Client: The target is a DUF3088 domain-containing protein from Pseudodesulfovibrio: MKDILFLLRGDFTKDTIGPFYCPDCIALEGILSYFPELREKINVVYVDYDQPRKALVDVLGEENQSCPALVLANPAQAGGLGITVKKSQFRSFLDDQKDILHYLHQIHGTSRAAS

The starting nanobody, numbered sequentially, is: DVQLVESGGGLVQAGGSLRLSCAASGFTLGDYFMYWGRQAPGKGREWVSGIYPDEDRAAYASSVKGRFTISRDNAKNTLYLQMNNLKPEDTALYYCVKEDFEDDEDRYHKSLTLYWGQGTQVTVSS

The predicted pose of the binder on its target:
């Protein structure tokens, strides 16, 4: 079973104002552009900006709709990485963009961000 | 045309057993990660048990591990949940779930749709 990476779809409006993009999601899009084979190793799923974000609600519950989010198929793989694993009623997940990038580096061999 | 029909629920005394079935149509059940969820009255949905397509490997929530067994019969396209040593806190509507990942028309985006049935009620009396 593969992890699920939820990202916000392209441009969107907020209260009829826009267009906007999600700045935390852009870092993940950049990694996917550099490492396109990652799309074969994890399920990358896009949702629209407006809530309720049905796919996120169905997987993580109404209280956990932020993007980016990485839903862990095997939460044990996140152990010992110094990242914050959250639990919903259904699944364990990461909701911090830097934690997600660190996980992808450790588990799938993507590059680290330069400091 | 994806359909999931749960059956096998009912009223049972604490310590008893039930076997739930989920008849699938419109897809080959054995090709997908399938899971059972449940929802008690006034509570959120809870993941119970899942089965992987490639190795028949099963996973269980800690609250049911050792008491519940997930299985499937690919010839009948049916998912099962054997529930033993039932407790009142197992009282819930039980449903099976298919996760469906589809490419959008722009070929760069993928979306996720969850399919589930109506559910089958399990009531465990004390």
């Amino acid at each position: 079973m593969k992890d699920i990476l939820f990202l916000l779809r392209g441009d969107f409006t907020k209260d009829t104002i826009g267009p906007f993009y999600c700045p935390d999601c852009i870092a993940l899009e950049g990694i996917l552009s550099y490492f396109p084979e990652l799309r074969e190793k994890i399920n990358v799923v896009y949702v629209d900006y407006d809530q309720p974000r049905k796919a996120l609600v169905d997987v993580l519950g109404e209280e956990n709709q932020s993007c980016p989010a990485l839903v862990l198929a095997n939460p044990a793989q996140a152990g010992g990485l110094g990242i914050t694993v959250k639990k919903s009623q259904f699944r364990s997940f990461l909701d911090d963009q830097k934690d997600i990038l660190h996980y992808l580096h450790q588990i799938h061999g993507t590059s680290r961000a330069a400091s | 045309d994806v359909q999931l029909v749960e059956s096998g629920g009912g009223l049972v005394q604490a310590g008893g057993s039930l076997r739930l079935s989920c008849a699938a149509s419109g897809f080959t059940l054995g090709d997908y990660f399938m899971y059972w969820g449940r929802q008690a009255p006034g509570k959120g949905r809870e993941w119970v048990s899942g089965i992987y397509p490639d190795e028949d490997r099963a996973a269980y929530a800690s609250s049911v591990k050792g008491r519940f067994t997930i299985s499937r019969d690919n010839a009948k396209n049916t998912l099962y949940l054997q529930m033993n040593n039932l407790k009142p806190e197992d009282t819930a509507l039980y449903y099976c779930v298919k996760e469906d990942f589809e490419d959008d028309e722009d070929r760069y985006h993928k979306s996720l749709t969850l399919y589930w049935g109506q559910g089958t009620q399990v009531t465990v009396s004390s």

Consultant: All structures and binding effects here are computed, not measured.

Client: The first variant makes Arg57Glu and Ala58Thr in CDR2 and Tyr108Leu in CDR3. The start has no reliable pose to show their old contacts. Is binding lost?

Consultant: No, a large gain is predicted, making this the running best. Leu108 rests against target Arg39 and forms a backbone hydrogen bond with it. Glu57 grazes target Pro75 and Lys87, while Thr58 holds no contact. The swaps share the credit.

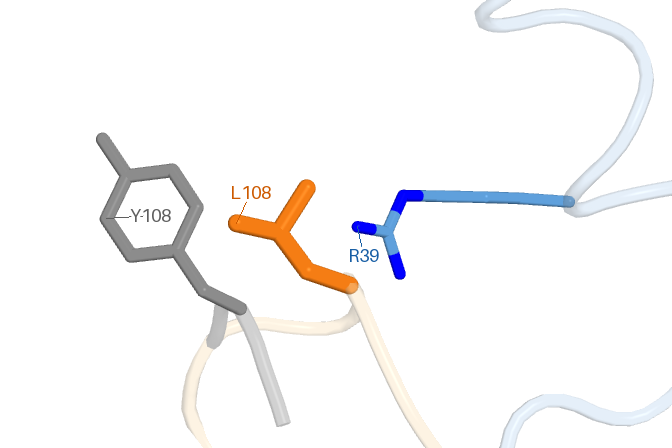
Tyr108Leu beside target Arg39, with the old side chain gray, the new orange and target residues blue. Only one of the repeated predictions is pictured each time, with dashes for its possible hydrogen bonds; the text counts only contacts that most of the models share.

Client: Next come Asp31Phe (CDR1), Gly50Ser and Tyr52Gly (CDR2), and Glu99Leu (CDR3). On the target, Asp31 bonds backbone to backbone with Met1, Gly50 brushes Phe90, and Glu99 forms a salt bridge with Arg91. Tyr52 touches Met1, Ala73 and Pro75 and hydrogen-bonds to the Phe90 and Ser92 backbone. Do they sacrifice binding strength?

Consultant: Yes, predicted strength falls sharply. Leu99 merely grazes target Ile4, and the other three lose contact. Removing both an aromatic ring and a charge pair probably hurts.

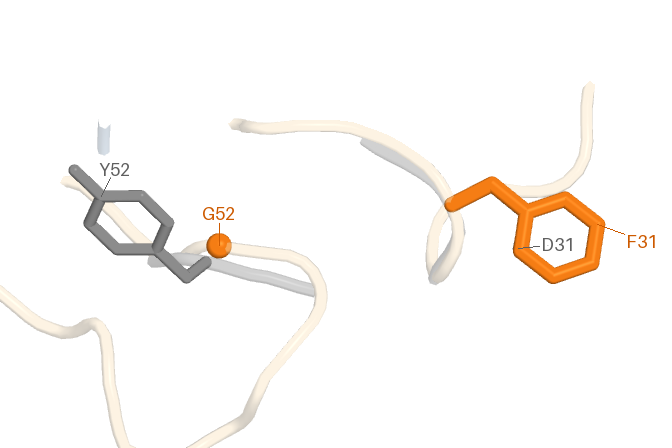
Tyr52Gly and Asp31Phe, the old binder overlaid on the new pose, with no target residue close enough to draw.

Client: CDR3's Lys110 lies against target Asn43 and bonds backbone to backbone with Val44. After Lys110Tyr, does the nanobody bind more or less avidly?

Consultant: Much less avidly, the predictions suggest. No reliable pose remains to reveal why.

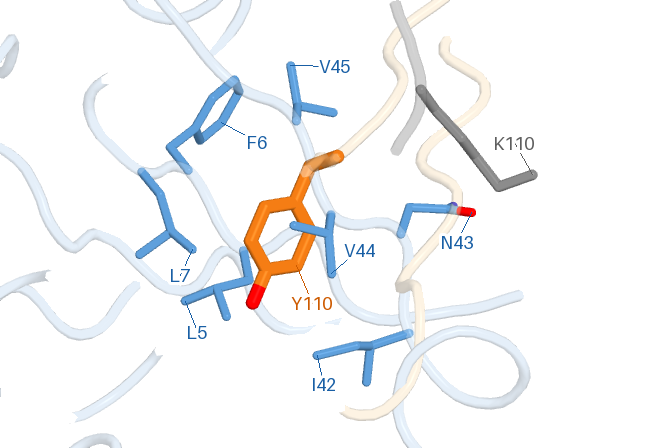
Lys110Tyr overlaid on the earlier pose, near target Asn43, Val44 and Val45.

Client: In CDR3, Asp100 has no lasting contact and Leu114 meets target Asp58. Is binding impaired by Asp100Asn with Leu114Met?

Consultant: Not at all; predicted binding is enhanced, and both swaps stay. Met114 still meets Asp58, Asn100 stays free, and framework Trp47 loses target Gln89. These contacts don't explain the gain.

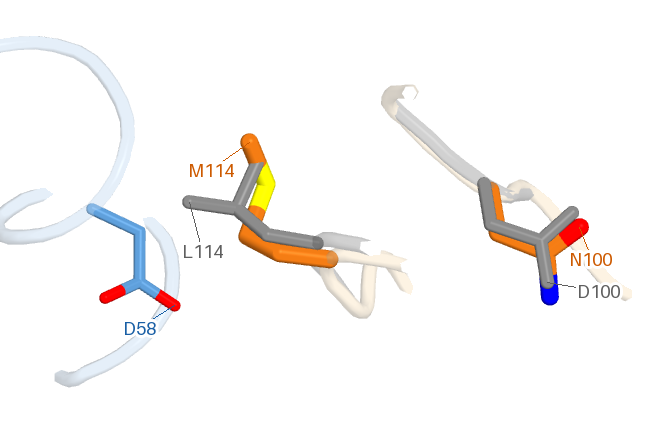
Leu114Met and Asp100Asn, with target Asp58.

Client: Tell me whether Asp56Asn, at a CDR2 position without steady target contact, affects binding.

Consultant: It doesn't appear to in the predictions, so Asp56 stays. Asparagine makes no contact either, suggesting this charge matters little.

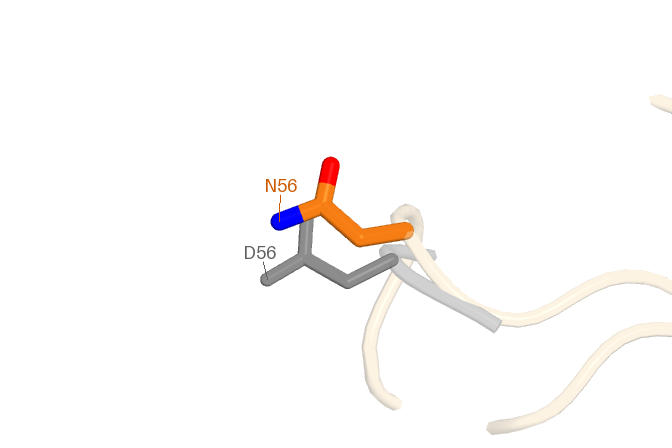
Asp56Asn, with no target residue close enough to draw.

Client: CDR3's His109 leans on target Tyr46. Is binding lost with His109Ser?

Consultant: No, binding is predicted to improve, and serine joins the running best. It touches target Val44 as well as Tyr46, perhaps because a smaller side chain settles closer to that strand.

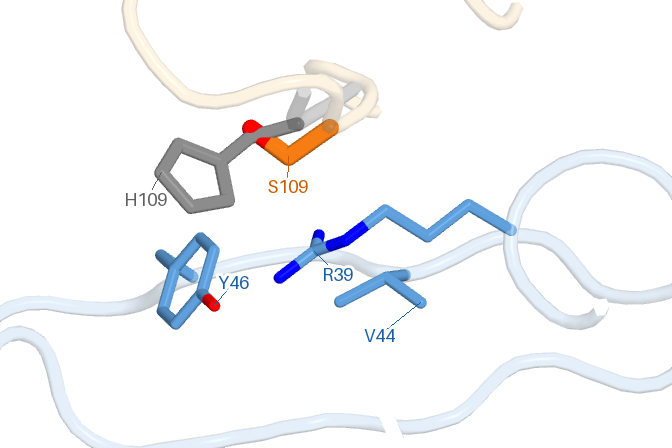
His109Ser near target Arg39, Val44 and Tyr46.

Client: Asp31 now only brushes target Met1. Does Asp31Met sacrifice strength?

Consultant: No, predicted strength is preserved, and Asp31 remains. Methionine brushes Met1 just as lightly, so this position seems peripheral.

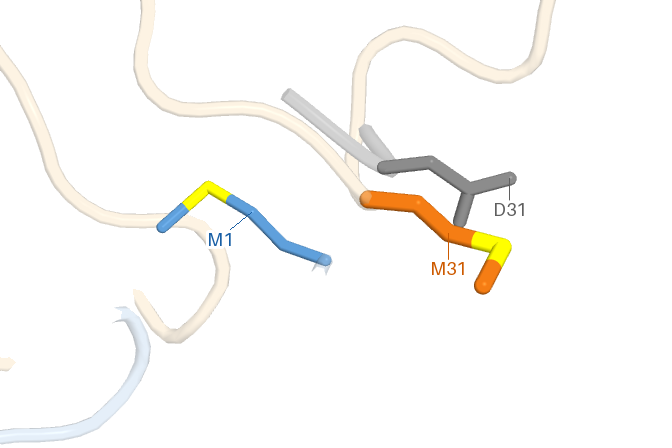
Asp31Met beside target Met1.

Client: In CDR3, Arg107 has no steady partner, Leu108 holds target Arg39, and Met114 meets target Asp58. After Arg107Asp, Leu108Tyr and Met114Leu, is binding more or less avid?

Consultant: Less avid, by prediction. Asp107 stays free and the two reverted residues keep their partners, but binder Tyr52 loses target Met1. The responsible swap is unclear.

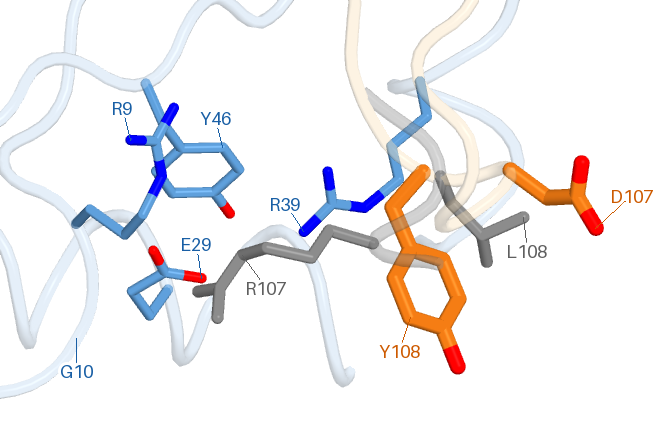
Leu108Tyr and Arg107Asp near target Arg9, Glu29 and Arg39.

Client: On the target, CDR1's Tyr32 grazes Met1, CDR2's Pro53 rests against it, and CDR3's Phe101 covers Ile4, Asn43 and Val45, while Met114 meets Asp58. Is binding impaired by Tyr32Val, Pro53Ile, Phe101Ser and Met114Arg?

Consultant: Yes, severely in the predictions, leaving no dependable pose. Stripping Phe101's ring from a largely hydrophobic patch is one plausible cause among four swaps.

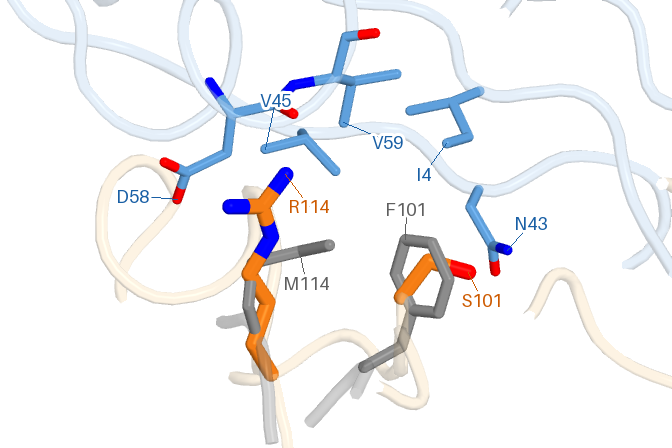
Phe101Ser and Met114Arg overlaid on the earlier pose, near target Ile4, Asn43, Val45 and Asp58.

Client: Tell me whether Leu29Phe in CDR1, with Arg107Gly, Lys110Tyr and Ser111Lys in CDR3, affects binding. Of these, only Lys110 has steady contacts, with target Asn43 and Val44.

Consultant: It seems to: predicted binding improves, and all four carry forward. Tyr110 keeps lysine's contacts; the others make none. Binder Asp104 gains a salt bridge to target Arg9, and binder Leu112 trades target Phe6 for Ile4 and Val59. Lys110Tyr alone fares badly in an earlier design, so its effect apparently depends on its surroundings. Glycine may let the loop resettle.

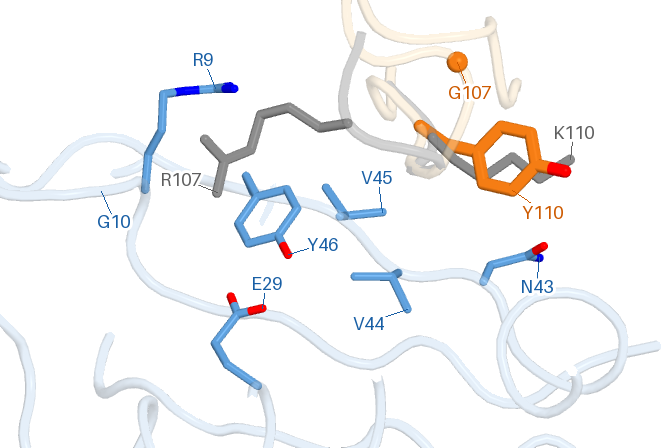
Lys110Tyr and Arg107Gly near target Arg9, Asn43 and Val44.

Client: On the target, CDR2's Ala59 touches Phe90, Leu108 holds Arg39, Ser109 meets Val44 and Tyr46, and Tyr110 engages Asn43 and Val44. Is binding lost with Ala59Arg, Leu108Asn, Ser109Ala and Tyr110Thr?

Consultant: Yes, predicted binding declines steeply. Arg59 still touches Phe90, but Asn108 and Thr110 retain only their backbone bonds, Ala109 loses Val44, and the Asp104 salt bridge disappears. Backbone bonds probably need side-chain packing to support them.

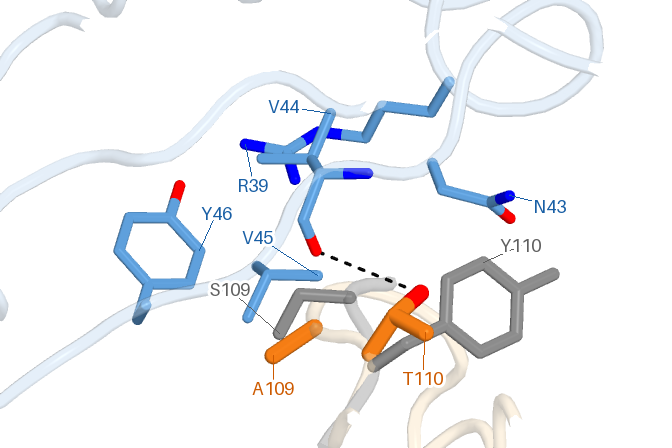
Tyr110Thr and Ser109Ala near target Asn43, Val44 and Tyr46.

Client: CDR3's Leu112 nestles among target Ile4, Val45, Ala55 and Val59. Tyr110 engages target Asn43 and Val44, and Met114 target Asp58. Do Tyr110Ile, Leu112Phe and Met114His sacrifice strength?

Consultant: Yes, predicted strength drops. Ile110 adds target Val45, Phe112 adds target Phe6, and His114 keeps Asp58. Yet binder Phe101 loses Val45 and the Asp104 salt bridge breaks, so the new contacts may displace more useful ones.

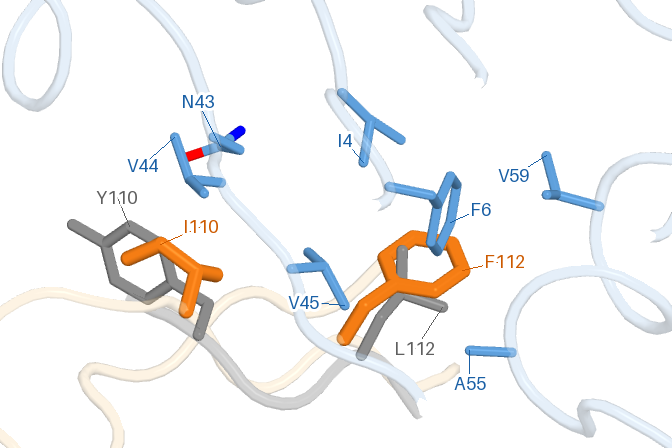
Leu112Phe and Tyr110Ile near target Ile4, Phe6, Val45 and Val59.

Client: Leu108 holds target Arg39, Ser109 meets target Val44 and Tyr46, and Leu112 fills that hydrophobic patch. After Leu108Phe, Ser109Thr and Leu112Met, is binding more or less avid?

Consultant: Far less avid, as modelled. Phe108 loses the backbone bond and only skims Arg39, Thr109 loses Val44, and Met112 exchanges target Ile4 for Phe6. Shape seems to matter beyond hydrophobicity.

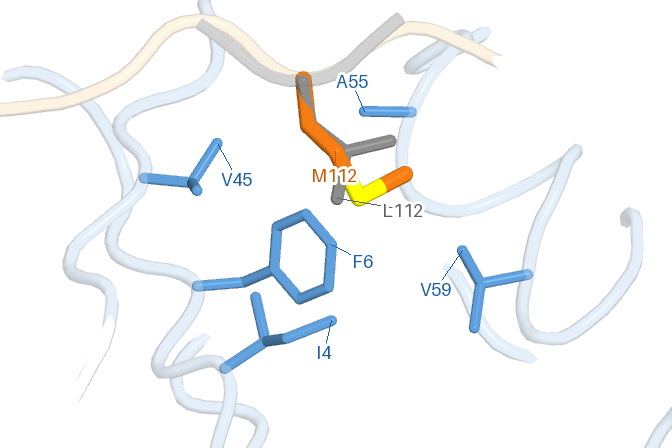
Leu112Met among target Ile4, Phe6, Val45, Ala55 and Val59.

Client: CDR1's Tyr35 rests against target Phe90, which Gly50 brushes; Ser109 and Leu112 sit as before. Is binding impaired by Tyr35Glu, Gly50Arg, Ser109Thr and Leu112Tyr?

Consultant: Yes, the predicted impairment is large, and the pose shifts. Glu35 pairs with target Arg91, but Arg50, touching target Met1, brings a like charge near that arginine. Thr109 keeps serine's partners and Tyr112 adds target Phe6, while binder Phe33 loses Phe90 and Arg91. Repulsion and lost aromatic packing may outweigh the new salt bridge.

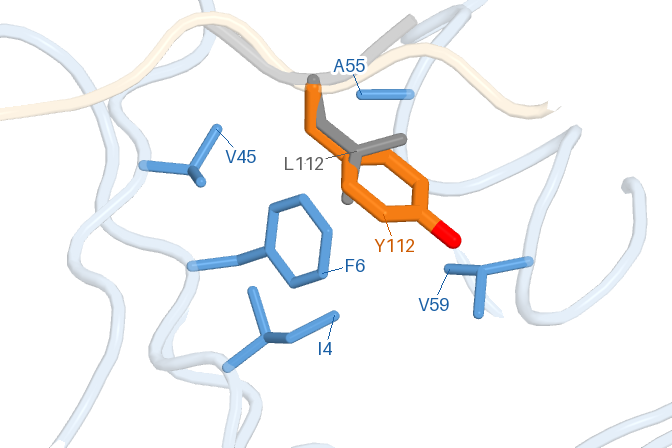
Leu112Tyr among target Ile4, Phe6, Val45, Ala55 and Val59.

Client: Tell me whether Tyr35Gly with Tyr110Leu affects binding, given that Tyr35 touches target Phe90 and Tyr110 engages target Asn43 and Val44.

Consultant: It seems to: predicted binding weakens greatly. Leu110 keeps both contacts, but Gly35 makes none, and binder Ser109 loses Val44. Losing the ring beside Phe90 is a likely contributor, though untested alone.

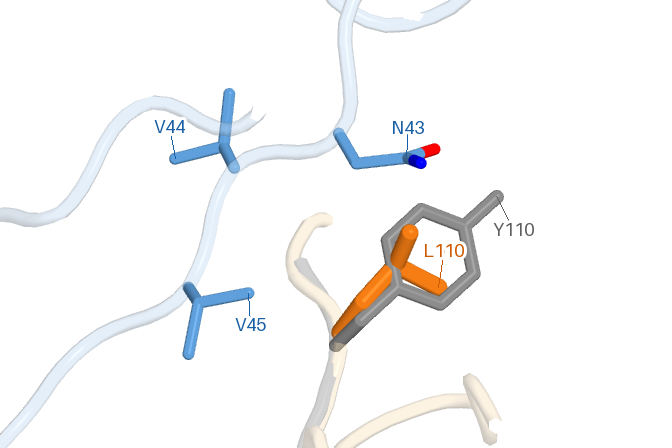
Tyr110Leu beside target Asn43, Val44 and Val45.

Client: Phe101 covers target Ile4, Asn43 and Val45. Is binding lost with Phe101Asn?

Consultant: Yes, predicted binding declines sharply. Asparagine only grazes Asn43. This lone swap suggests a small polar side chain cannot replace the ring against Ile4 and Val45.

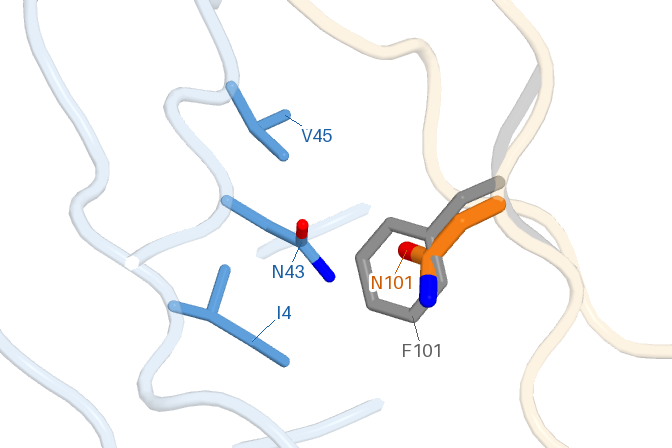
Phe101Asn near target Ile4, Asn43 and Val45.

Client: Which design comes out best overall?

Consultant: The tenth variant, predicted to bind far better than the start, with a confidently modelled interface. It carries Leu29Phe, Arg57Glu, Ala58Thr, Asp100Asn, Arg107Gly, Tyr108Leu, His109Ser, Lys110Tyr, Ser111Lys and Leu114Met: DVQLVESGGGLVQAGGSLRLSCAASGFTFGDYFMYWGRQAPGKGREWVSGIYPDEDETAYASSVKGRFTISRDNAKNTLYLQMNNLKPEDTALYYCVKENFEDDEDGLSYKLTMYWGQGTQVTVSS

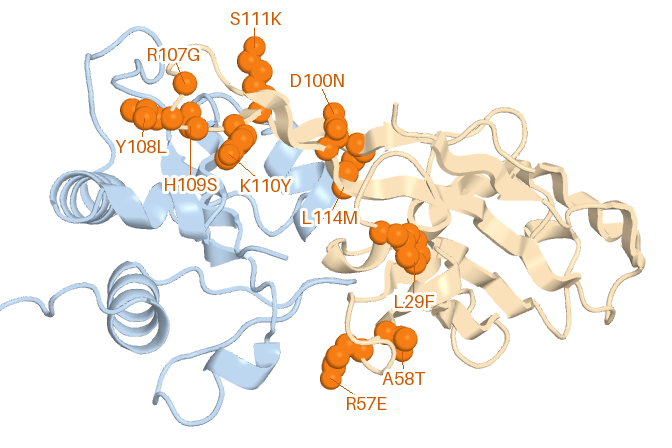
The final complex, target pale blue and binder pale orange, with side chains changed from the start as orange spheres.

Client: What does this target want from a binder?

Consultant: The predictions favor hydrophobic CDR3 side chains over target Ile4, Val45, Ala55 and Val59: a ring at binder position 101 and leucine at 112. Binder Leu108 and Tyr110 combine packing with backbone bonds to target Arg39 and Val44, with a small serine between them, and Met114 meets target Asp58.

They also favor binder aromatics Phe33, Tyr35 and Trp47 around target Phe90, and Tyr52 against target Met1, Ala73 and Pro75. Acidic binder residues at 99 and 104 pair with target Arg91 and Arg9.

They disfavor shrinking the binder's aromatics at 35, 52 or 101, enlarging its Leu112, or adding positive charge near target Arg91. Of these preferences, only those at 101 and 109 are supported by single swaps; the rest are inferred from contacts and grouped changes.